The target is the HTH-type transcriptional regulator CueR from Pseudomonadota: MNISEVAKVTDLSVKTIRYYEEIGLVTPHRSSNGYRSFDKRETHKLQFLASARALGFSIENCRSLLALWVDRSRASADVKQIAQDHLTEIEEKIISLRDMQMTLQNLVRACAGDARPDCPILQGLSK

The starting antibody Fv, numbered sequentially along its heavy (H:) and light (L:) chains, is: VH: QVQLVQSGAEVKKPGASVKVSCKASGYTSTNNNINWVRQAPGQGLEWMGWINLFDGTADYAQKVQGRVTMTADTSTSTAYMDLRSLRSDDTAVYYCARPGSEESAGGLAVWGQGTTVTVSS VL: DIVMTQTPLSLSVTPGQPASISCKSSQSLVDSEGDNLLYWYLQKPGQPPQLLIYEASNRFSGVPDRFSGSGSGTDFTLKISRVEAEDVGIYYCMQSFSLERTFGQGTKVEIK

This is the structural model for those sequences.
């Protein structure tokens, strides 16, 4: 597949795919005209990377997961640890987002029910 | 901050070979493709190829295909460029370079200090 | 190979005056998403090259705003609005549209 076709299949931008090549996550083949050509293996790596990035894994975690995915003899426990660490980060983000949601709900309620001329939402965001 | 530190200058005779090293040092958690670019005295820049530091896969410029081998030691984050059957027109400064962030992708944001290789009889 | 042609090859500038460097490619450098894969470098005397402009028009981090890039397709320009003594060196354009990168011949900028 050329880079444009791979971008469509993976739902990654062409720029992101070129970046992944340059940081060594994927290695396309060179066609006779110097164009990038991605075989099944490299396309599967890009699909894996797209999925992992969508779950919020960092580039560093993606390198580790990709390495473990290739080396099936040692994948299971190390993959589990990386995923568990990431779940903890996700849980912290969920708590933070819930706090943000409650703060905004309170600001919206104060603005809608308050006789004041100012909007508390803008004041709260400016802090 | 990532730095690229190269091996010292080399003086070689025609027909010999030379191996230049490039070590990624400083703060880094990523293995990038290391590009090799050379510059003959008074001349412009010529891209020679690149090596994937993670898996050792290399791709070479057509002009140097067959005379160059690029290798990597992933445990030390070191890339190597081995140029064989040296000729006097291989006299140049040899740079290693890598990309920066995704935003500037395609560009070579970090450069080694250069390694002077002199080929003379 | 994509051939990159720079003009002029040498430029002598009075300090504080503008400078302009042209780079032409043998084929379009625009990818399927509209980005121009053209890059500008400065090589100061005795130093390795340093990245100035990425994707034709974007200044790299730490590059002064007197440097600007423009152009699209096959025709690109680097401009220095007010040349300073520290801007002396050789300027190169580079394409990364193909896997095999190629550079222009370089443009030497000197102070008069």
């Amino acid at each position: 597949m050329n880079i444009s076709e791979v971008a469509k299949v993976t739902d990654l931008s062409v720029k992101t795919i070129r970046y992944y090549e340059e940081i060594g996550l994927v290695t396309p083949h060179r066609s006779s005209n110097g164009y990038r050509s991605f075989d099944k293996r490299e396309t599967h790596k890009l699909q894996f990377l797209a999925s992992a990035r969508a779950l919020g894994f960092s580039i560093e975690n993606c390198r580790s997961l990709l390495a473990l995915w290739v080396d099936r003899s040692r994948a299971s426990a190390d993959v589990k640890q990386i995923a568990q660490d990431h779940l903890t980060e996700i849980e912290e983000k969920i708590i933070s987002l819930r706090d943000m949601q409650m703060t905004l709900q309170n600001l919206v309620r104060a603005c809608a029910g308050d006789a004041r001329p100012d909007c508390p939402i803008l004041q709260g965001l400016s802090k | 901050q990532v730095q690229l530190v190269q091996s010292g200058a080399e003086v070689k005779k025609p027909g010999a070979s030379v191996k230049v090293s490039c070590k990624a040092s400083g703060y880094t958690s990523t293995n990038n493709n290391i590009n090799w670019v050379r510059q003959a005295p008074g001349q412009g820049l010529e891209w020679m190829g690149w090596i994937n530091l993670f898996d050792g896969t290399a791709d070479y410029a057509q002009k140097v295909q067959g005379r160059v081998t690029m290798t990597a030691d992933t445990s030390t984050s070191t890339a190597y460029m081995d140029l064989r059957s040296l000729r006097s027109d291989d006299t140049a400064v040899y740079y290693c370079a890598r990309p920066g962030s995704e935003e500037s992708a395609g560009g070579l944001a970090v450069w080694g200090q250069g390694t002077t290789v002199t080929v003379s009889s | 190979d994509i051939v990159m042609t720079q003009t002029p090859l040498s430029l002598s500038v009075t300090p504080g005056q503008p400078a302009s460097i042209s780079c032409k490619s043998s084929q379009s450098l625009v990818d399927s998403e509209g980005d121009n894969l053209l890059y500008w470098y400065l090589q100061k005397p005795g130093q390795p090259p340093q990245l100035l402009i990425y994707e034709a028009s974007n200044r790299f981090s730490g590059v002064p705003d007197r440097f600007s890039g423009s152009g699209s397709g096959t025709d690109f320009t680097l401009k220095i609005s007010r040349v300073e003594a520290e801007d002396v060196g050789i300027y190169y354009c580079m394409q990364s549209f193909s896997l095999e990168r190629t550079f222009g011949q370089g443009t030497k900028v000197e102070i008069k």

All structures and effects on binding described here are computed, not measured.

The first trial makes two replacements, H:G106→D and L:S98→D. The glycine, in CDR-H3, hydrogen-bonds through its backbone to the target's E22, while the serine, in CDR-L3, grazes target G34 and R36. Judged against the starting design, the variant's predicted hold is far looser. It has no reliable bound position. An aspartate beside E22 may bring crowding and repulsion, though either replacement could be responsible. The starting design remains the template, the best so far and the basis for the next trial.

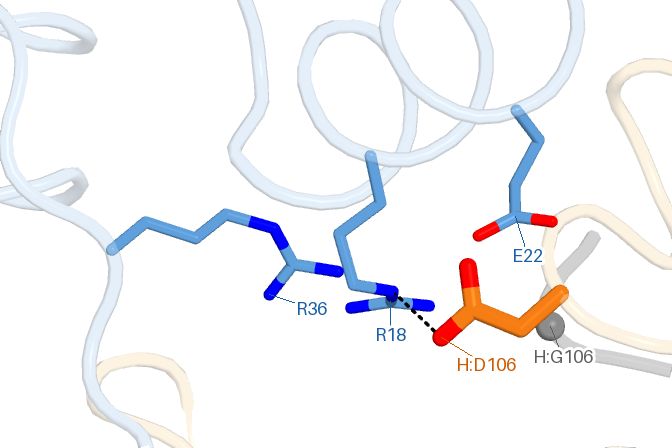
H:G106→D, with the old residue in gray, the new one in orange, and target R18, E22 and R36 in blue. Each close-up shows one of several predicted models, with close polar atoms joined by dashes; the discussion ignores those that don't recur across predictions.

Next, L:S98→I alone replaces that same lightly touching serine. Carrying it, the binder is expected to attach more firmly. The isoleucine rests against target G34 and Y35, probably covering surface that serine is too small to reach. This variant becomes the template.

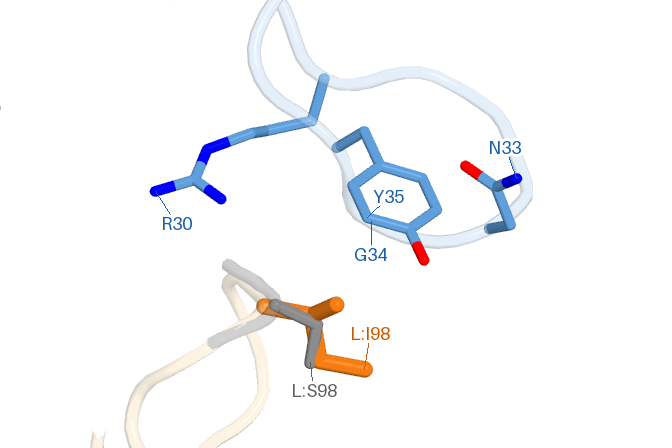
L:S98→I beside target R30, N33, G34 and Y35.

L:Q27→I changes a CDR-L1 residue that brushes target Y35, and L:E55→Q a CDR-L2 residue salt-bridged to target K15. With both, the binder forms a weaker modelled interaction than the template does. The isoleucine makes no more of Y35, and the glutamine scarcely reaches K15. Losing the charge pair is the likeliest cause, although it is not tested alone, and a salt bridge gained between H:D59 and target R30 does not compensate.

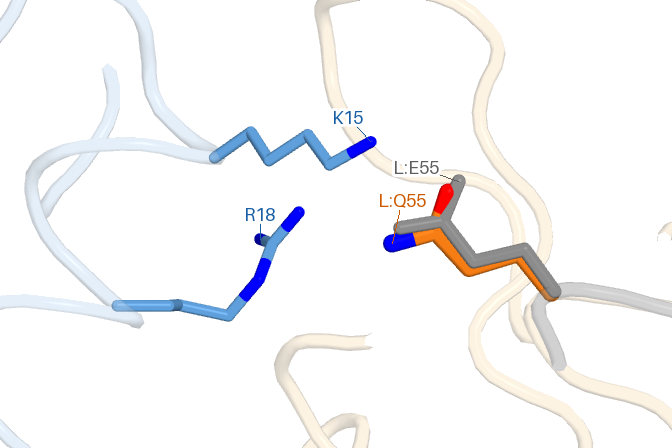
L:E55→Q with target K15 and R18.

H:F54→Y adds a hydroxyl to a CDR-H2 ring lying against target R63 and A67. Compared with the template, the computed hold is neither firmer nor looser. The tyrosine keeps the contact with R63 and gives up A67, so the hydroxyl seems to offer no net benefit here. The template keeps phenylalanine.

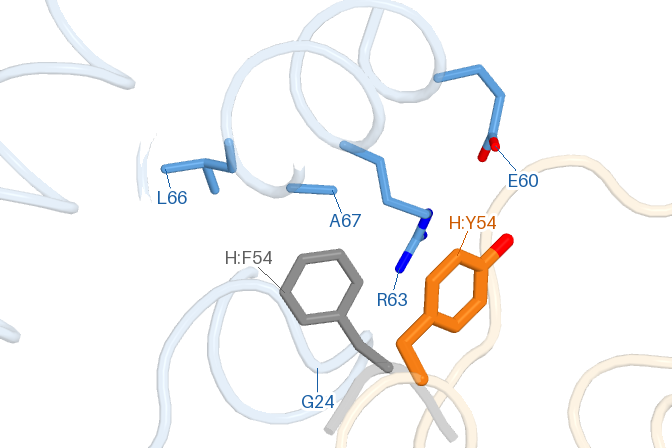
H:F54→Y near target R63, L66 and A67.

H:E102→A trims a CDR-H3 glutamate that hydrogen-bonds to target T16 and leans on both T16 and Y19. So changed, the binder is predicted to attach less firmly. Alanine still meets Y19 but loses T16, suggesting that the glutamate's reach and its hydrogen-bonding tip both contribute.

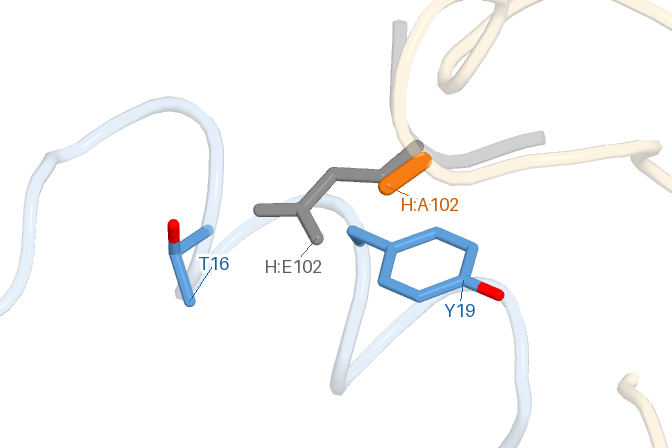
H:E102→A with target T16 and Y19.

The next trial pairs H:N32→G, removing a CDR-H1 side chain that rests on target I23, with L:I98→S, removing the isoleucine against target G34 and Y35. The modelled interaction roughly matches the template's. The glycine only skims target E22 and I23, and the serine target R36. New contacts from L:F97 and L:L99 to R36 may offset the lost packing, or the glycine may help in a way the contacts do not show. Neither replacement is kept.

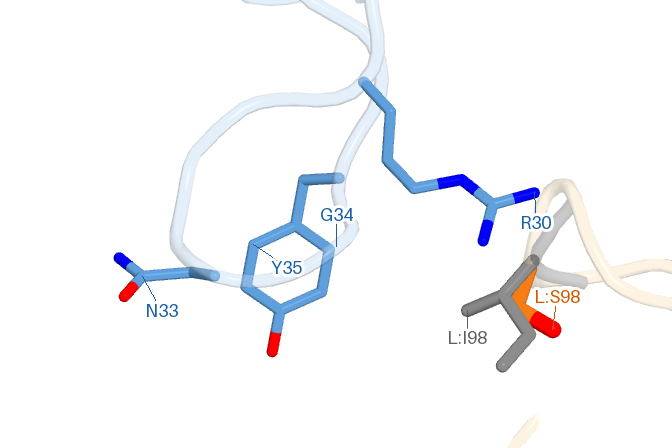
L:I98→S beside target R30, N33, G34 and Y35.

L:S96→L enlarges a CDR-L3 residue in faint contact with target R36. Against the template, this variant's predicted hold is looser. The leucine's backbone bonds to R36, and polar contacts to target R30 and R18 appear elsewhere, but H:W50 comes off target E22 and H:E102 off target T16. The extra bulk probably shifts the binder, trading useful contacts for lesser ones.

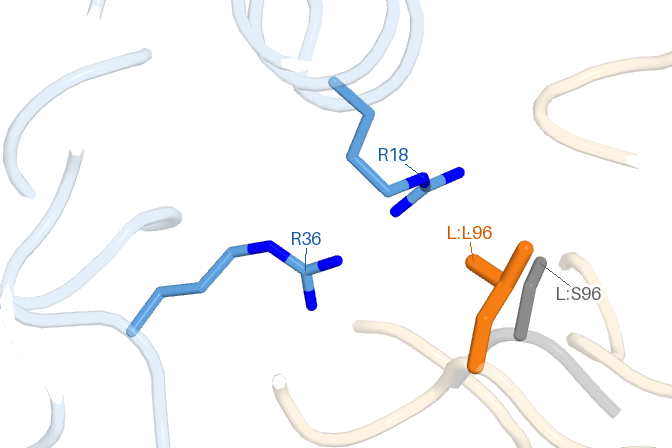
L:S96→L with target R18 and R36.

H:E102→P returns to the glutamate that engages target T16 and Y19. With proline there, the binder is expected to attach much less firmly. Like alanine, proline retains only Y19, so the contacts do not explain the larger penalty. Its ring restricts the backbone and removes an amide hydrogen, which may strain CDR-H3.

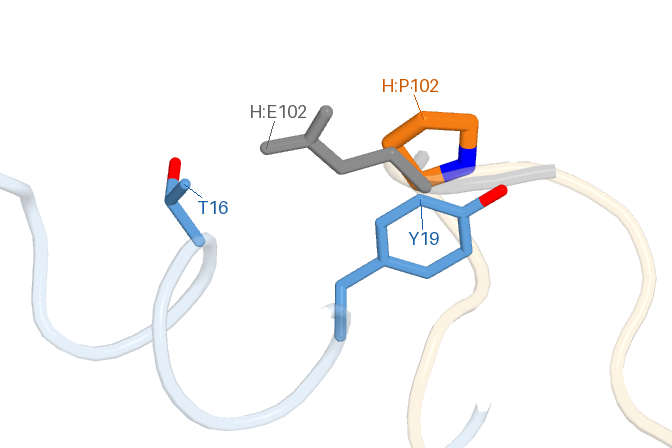
H:E102→P with target T16 and Y19.

One position earlier, H:S101→I replaces a serine that just brushes target Y19. The computed interaction is weaker than the template's. Isoleucine gains nothing on Y19, while H:E102 loses target T16 and H:E103 loses its backbone hydrogen bond to target K15. The branched side chain seems to disturb the loop, despite new contacts from H:A105 to target E22 and from L:D35 to K15.

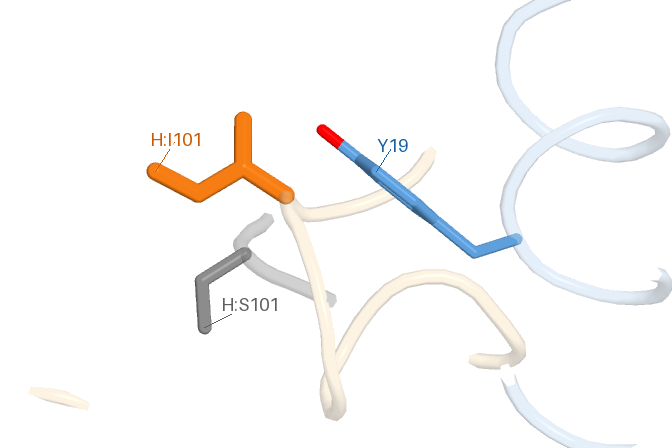
H:S101→I next to target Y19.

H:N32→H changes the asparagine resting on target I23, and H:G107→A a CDR-H3 glycine with no consistent target contact. Judged against the template, the predicted hold is firmer. The histidine stays on I23 and the alanine stays out of contact. Elsewhere H:A105 settles against target K15 and L:L99 against target G34, while H:F54 leaves target A67. A better-fitting ring or a stiffer loop could explain the gain, but the trial cannot separate them. Both replacements enter the template.

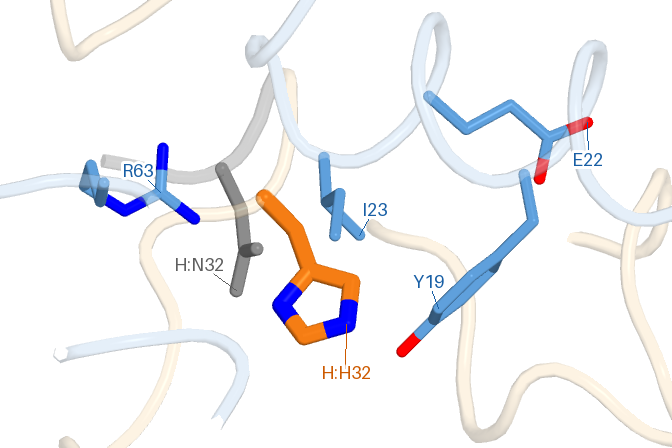
H:N32→H among target Y19, E22, I23 and R63.

H:H32→N and L:I98→S then restore the starting residues at the positions facing target I23 and target G34 and Y35, leaving H:A107 in place. Carrying them, the binder is predicted to attach far less firmly. The asparagine only grazes target E22 and I23, the serine has no stable contact, and L:L99 no longer packs against G34. H:D55 also loses its hydrogen bond to target T27. The alanine evidently cannot sustain the gains alone, and packing at one or both reverted positions appears to matter.

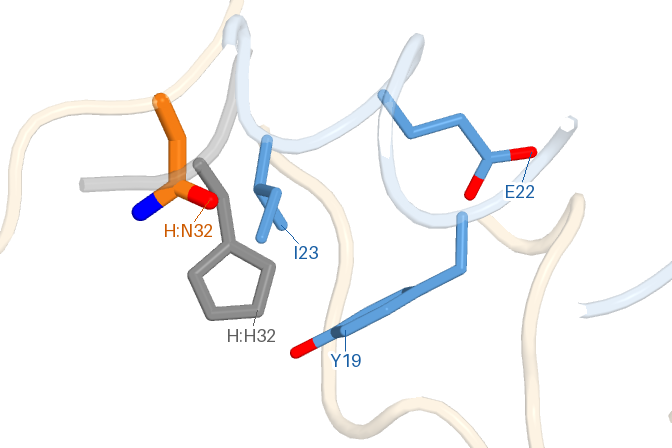
H:H32→N with target Y19, E22 and I23.

H:P99→E replaces a CDR-H3 proline lying against target E22, while L:E55→Q again neutralizes the partner of target K15. The modelled interaction is weaker than that of the template. The new glutamate puts negative charge beside E22, which loses its salt bridge to L:R101, and the glutamine offers K15 only a hydrogen bond. Both changes look electrostatically unfavorable, though their shares are unknown.

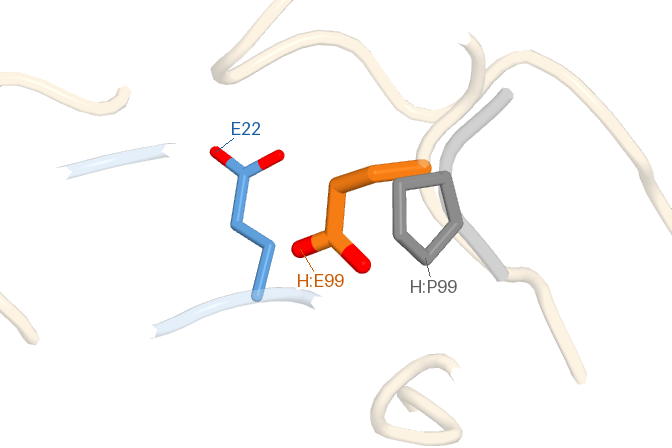
H:P99→E beside target E22.

H:F54→Y, at the ring against target R63, now comes with L:F97→E, at a CDR-L3 ring against target Y35. Relative to the template, the computed hold is firmer. Each new side chain keeps the packing and adds a hydrogen bond to the same partner, and H:T57 closes onto target T27. Since the tyrosine alone was neutral earlier, the glutamate is a tempting explanation, but the template has changed and the tyrosine now bonds to R63. The credit stays with the pair, and both are carried forward.

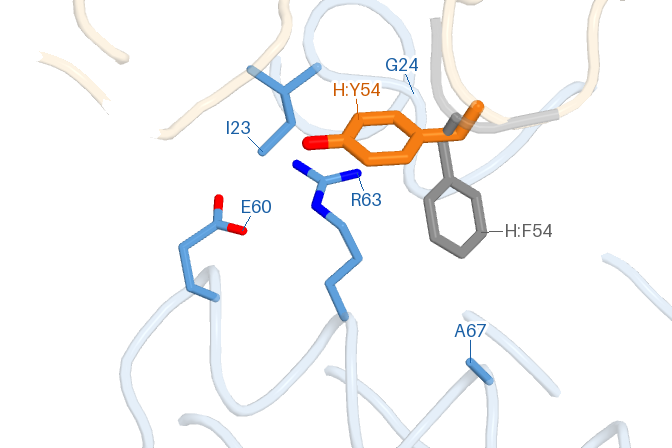
H:F54→Y near target E60, R63 and A67.

H:S29→Y puts a large ring at a CDR-H1 position that hardly reaches target E60. The binder is expected to attach with about equal firmness. Tyrosine touches E60 no more than serine does, suggesting that its bulk goes unused at this edge of the interface. The serine stays.

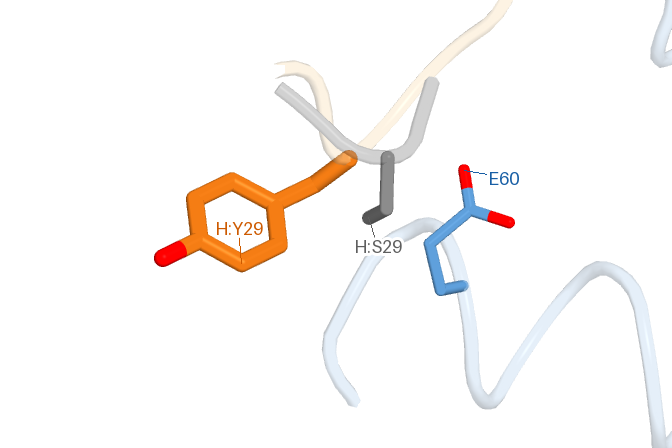
H:S29→Y near target E60.

H:W50→H shrinks the CDR-H2 tryptophan covering target E21 and E22, and H:G106→K replaces the glycine whose backbone bonds to E22. The predicted interaction is far weaker than the template's, and no dependable bound arrangement emerges. Variants with either charge at H:106 have now fared this way, which hints at a lack of room. Each has a second replacement, however, and losing the broad indole could be costly in itself.

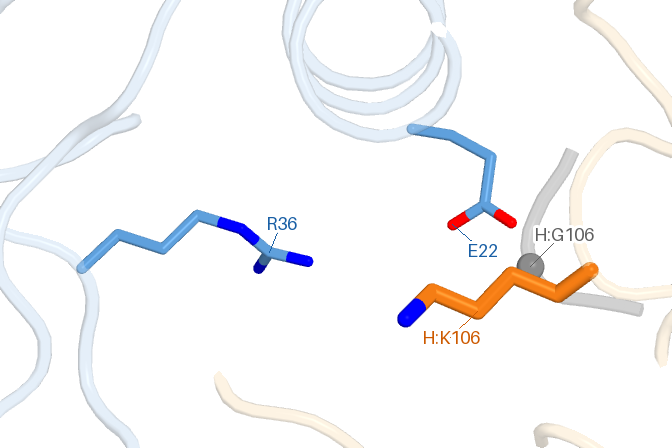
H:G106→K with target E22 and R36.

H:H32→F exchanges the histidine on target I23 for a nonpolar ring. Judged against the template, the modelled hold is essentially unchanged. Phenylalanine spreads across target Y19, E22 and I23, but H:P99 loses its packing against E22, so gain and loss may cancel. Histidine is retained.

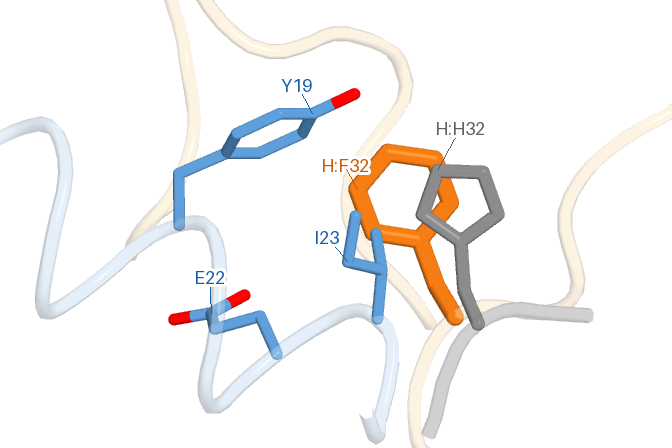
H:H32→F with target Y19, E22 and I23.

L:L99→Y replaces a CDR-L3 leucine that sits against target R30 and G34 and bonds to G34 backbone to backbone. Carrying it, the binder is predicted to attach less firmly. Tyrosine keeps the backbone bond and lies against R30 and target R36, while H:D59 and L:E100 gain salt bridges to R30. However, hydrogen bonds from H:D55 to target T27 and from L:E97 to target Y35 disappear, as does the packing of H:E102 on target T16. The larger ring probably draws the interface toward R30 at their expense, and the leucine stays.

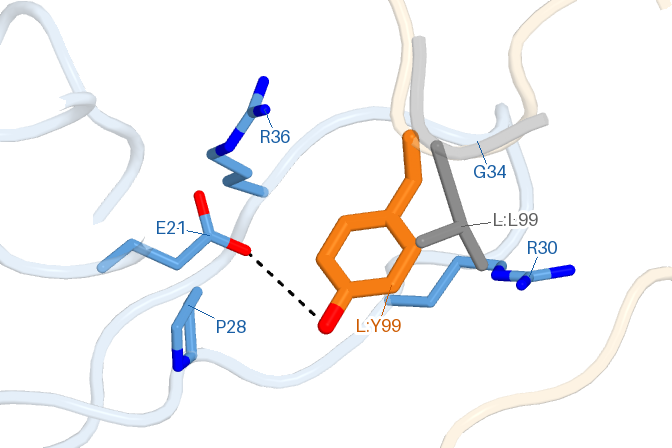
L:L99→Y among target R30, G34 and R36.

The best design overall carries H:N32→H, H:F54→Y, H:G107→A, L:F97→E and L:S98→I, and is predicted to bind far more strongly than the starting design: VH: QVQLVQSGAEVKKPGASVKVSCKASGYTSTNHNINWVRQAPGQGLEWMGWINLYDGTADYAQKVQGRVTMTADTSTSTAYMDLRSLRSDDTAVYYCARPGSEESAGALAVWGQGTTVTVSS VL: DIVMTQTPLSLSVTPGQPASISCKSSQSLVDSEGDNLLYWYLQKPGQPPQLLIYEASNRFSGVPDRFSGSGSGTDFTLKISRVEAEDVGIYYCMQSEILERTFGQGTKVEIK

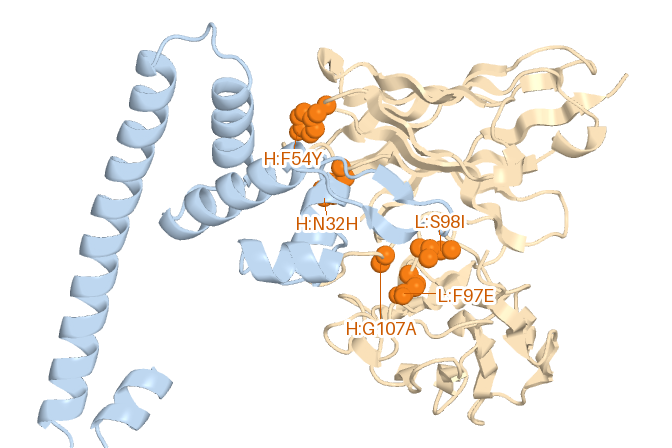
The final complex, with the target in pale blue, the binder in pale orange, and side chains that differ from the start as orange spheres.

The predictions favor a binder that complements the charged and polar residues along the target's K15 to I23 helix. That means acids at L:55 and L:31 for K15 and R18, glutamate at H:102 for T16 and Y19, and H:N33, H:W50, H:P99, H:G106 and L:R101 around E22. Against target I23, histidine or phenylalanine serves at H:32, with alanine at H:107. Around target G34 and Y35, they favor aliphatic side chains at L:98 and L:99. Side chains that both pack and hydrogen-bond, L:E97 for Y35 and H:Y54 for target R63, are favored together.

They count against variants that neutralize the partner of K15, put acid beside E22 or place a charged side chain at H:106, though these changes appear only in pairs. They also disfavor alanine and especially proline at H:102, and added bulk at H:101, L:96 or L:99. Extra salt bridges to target R30 do not make up for contacts lost elsewhere.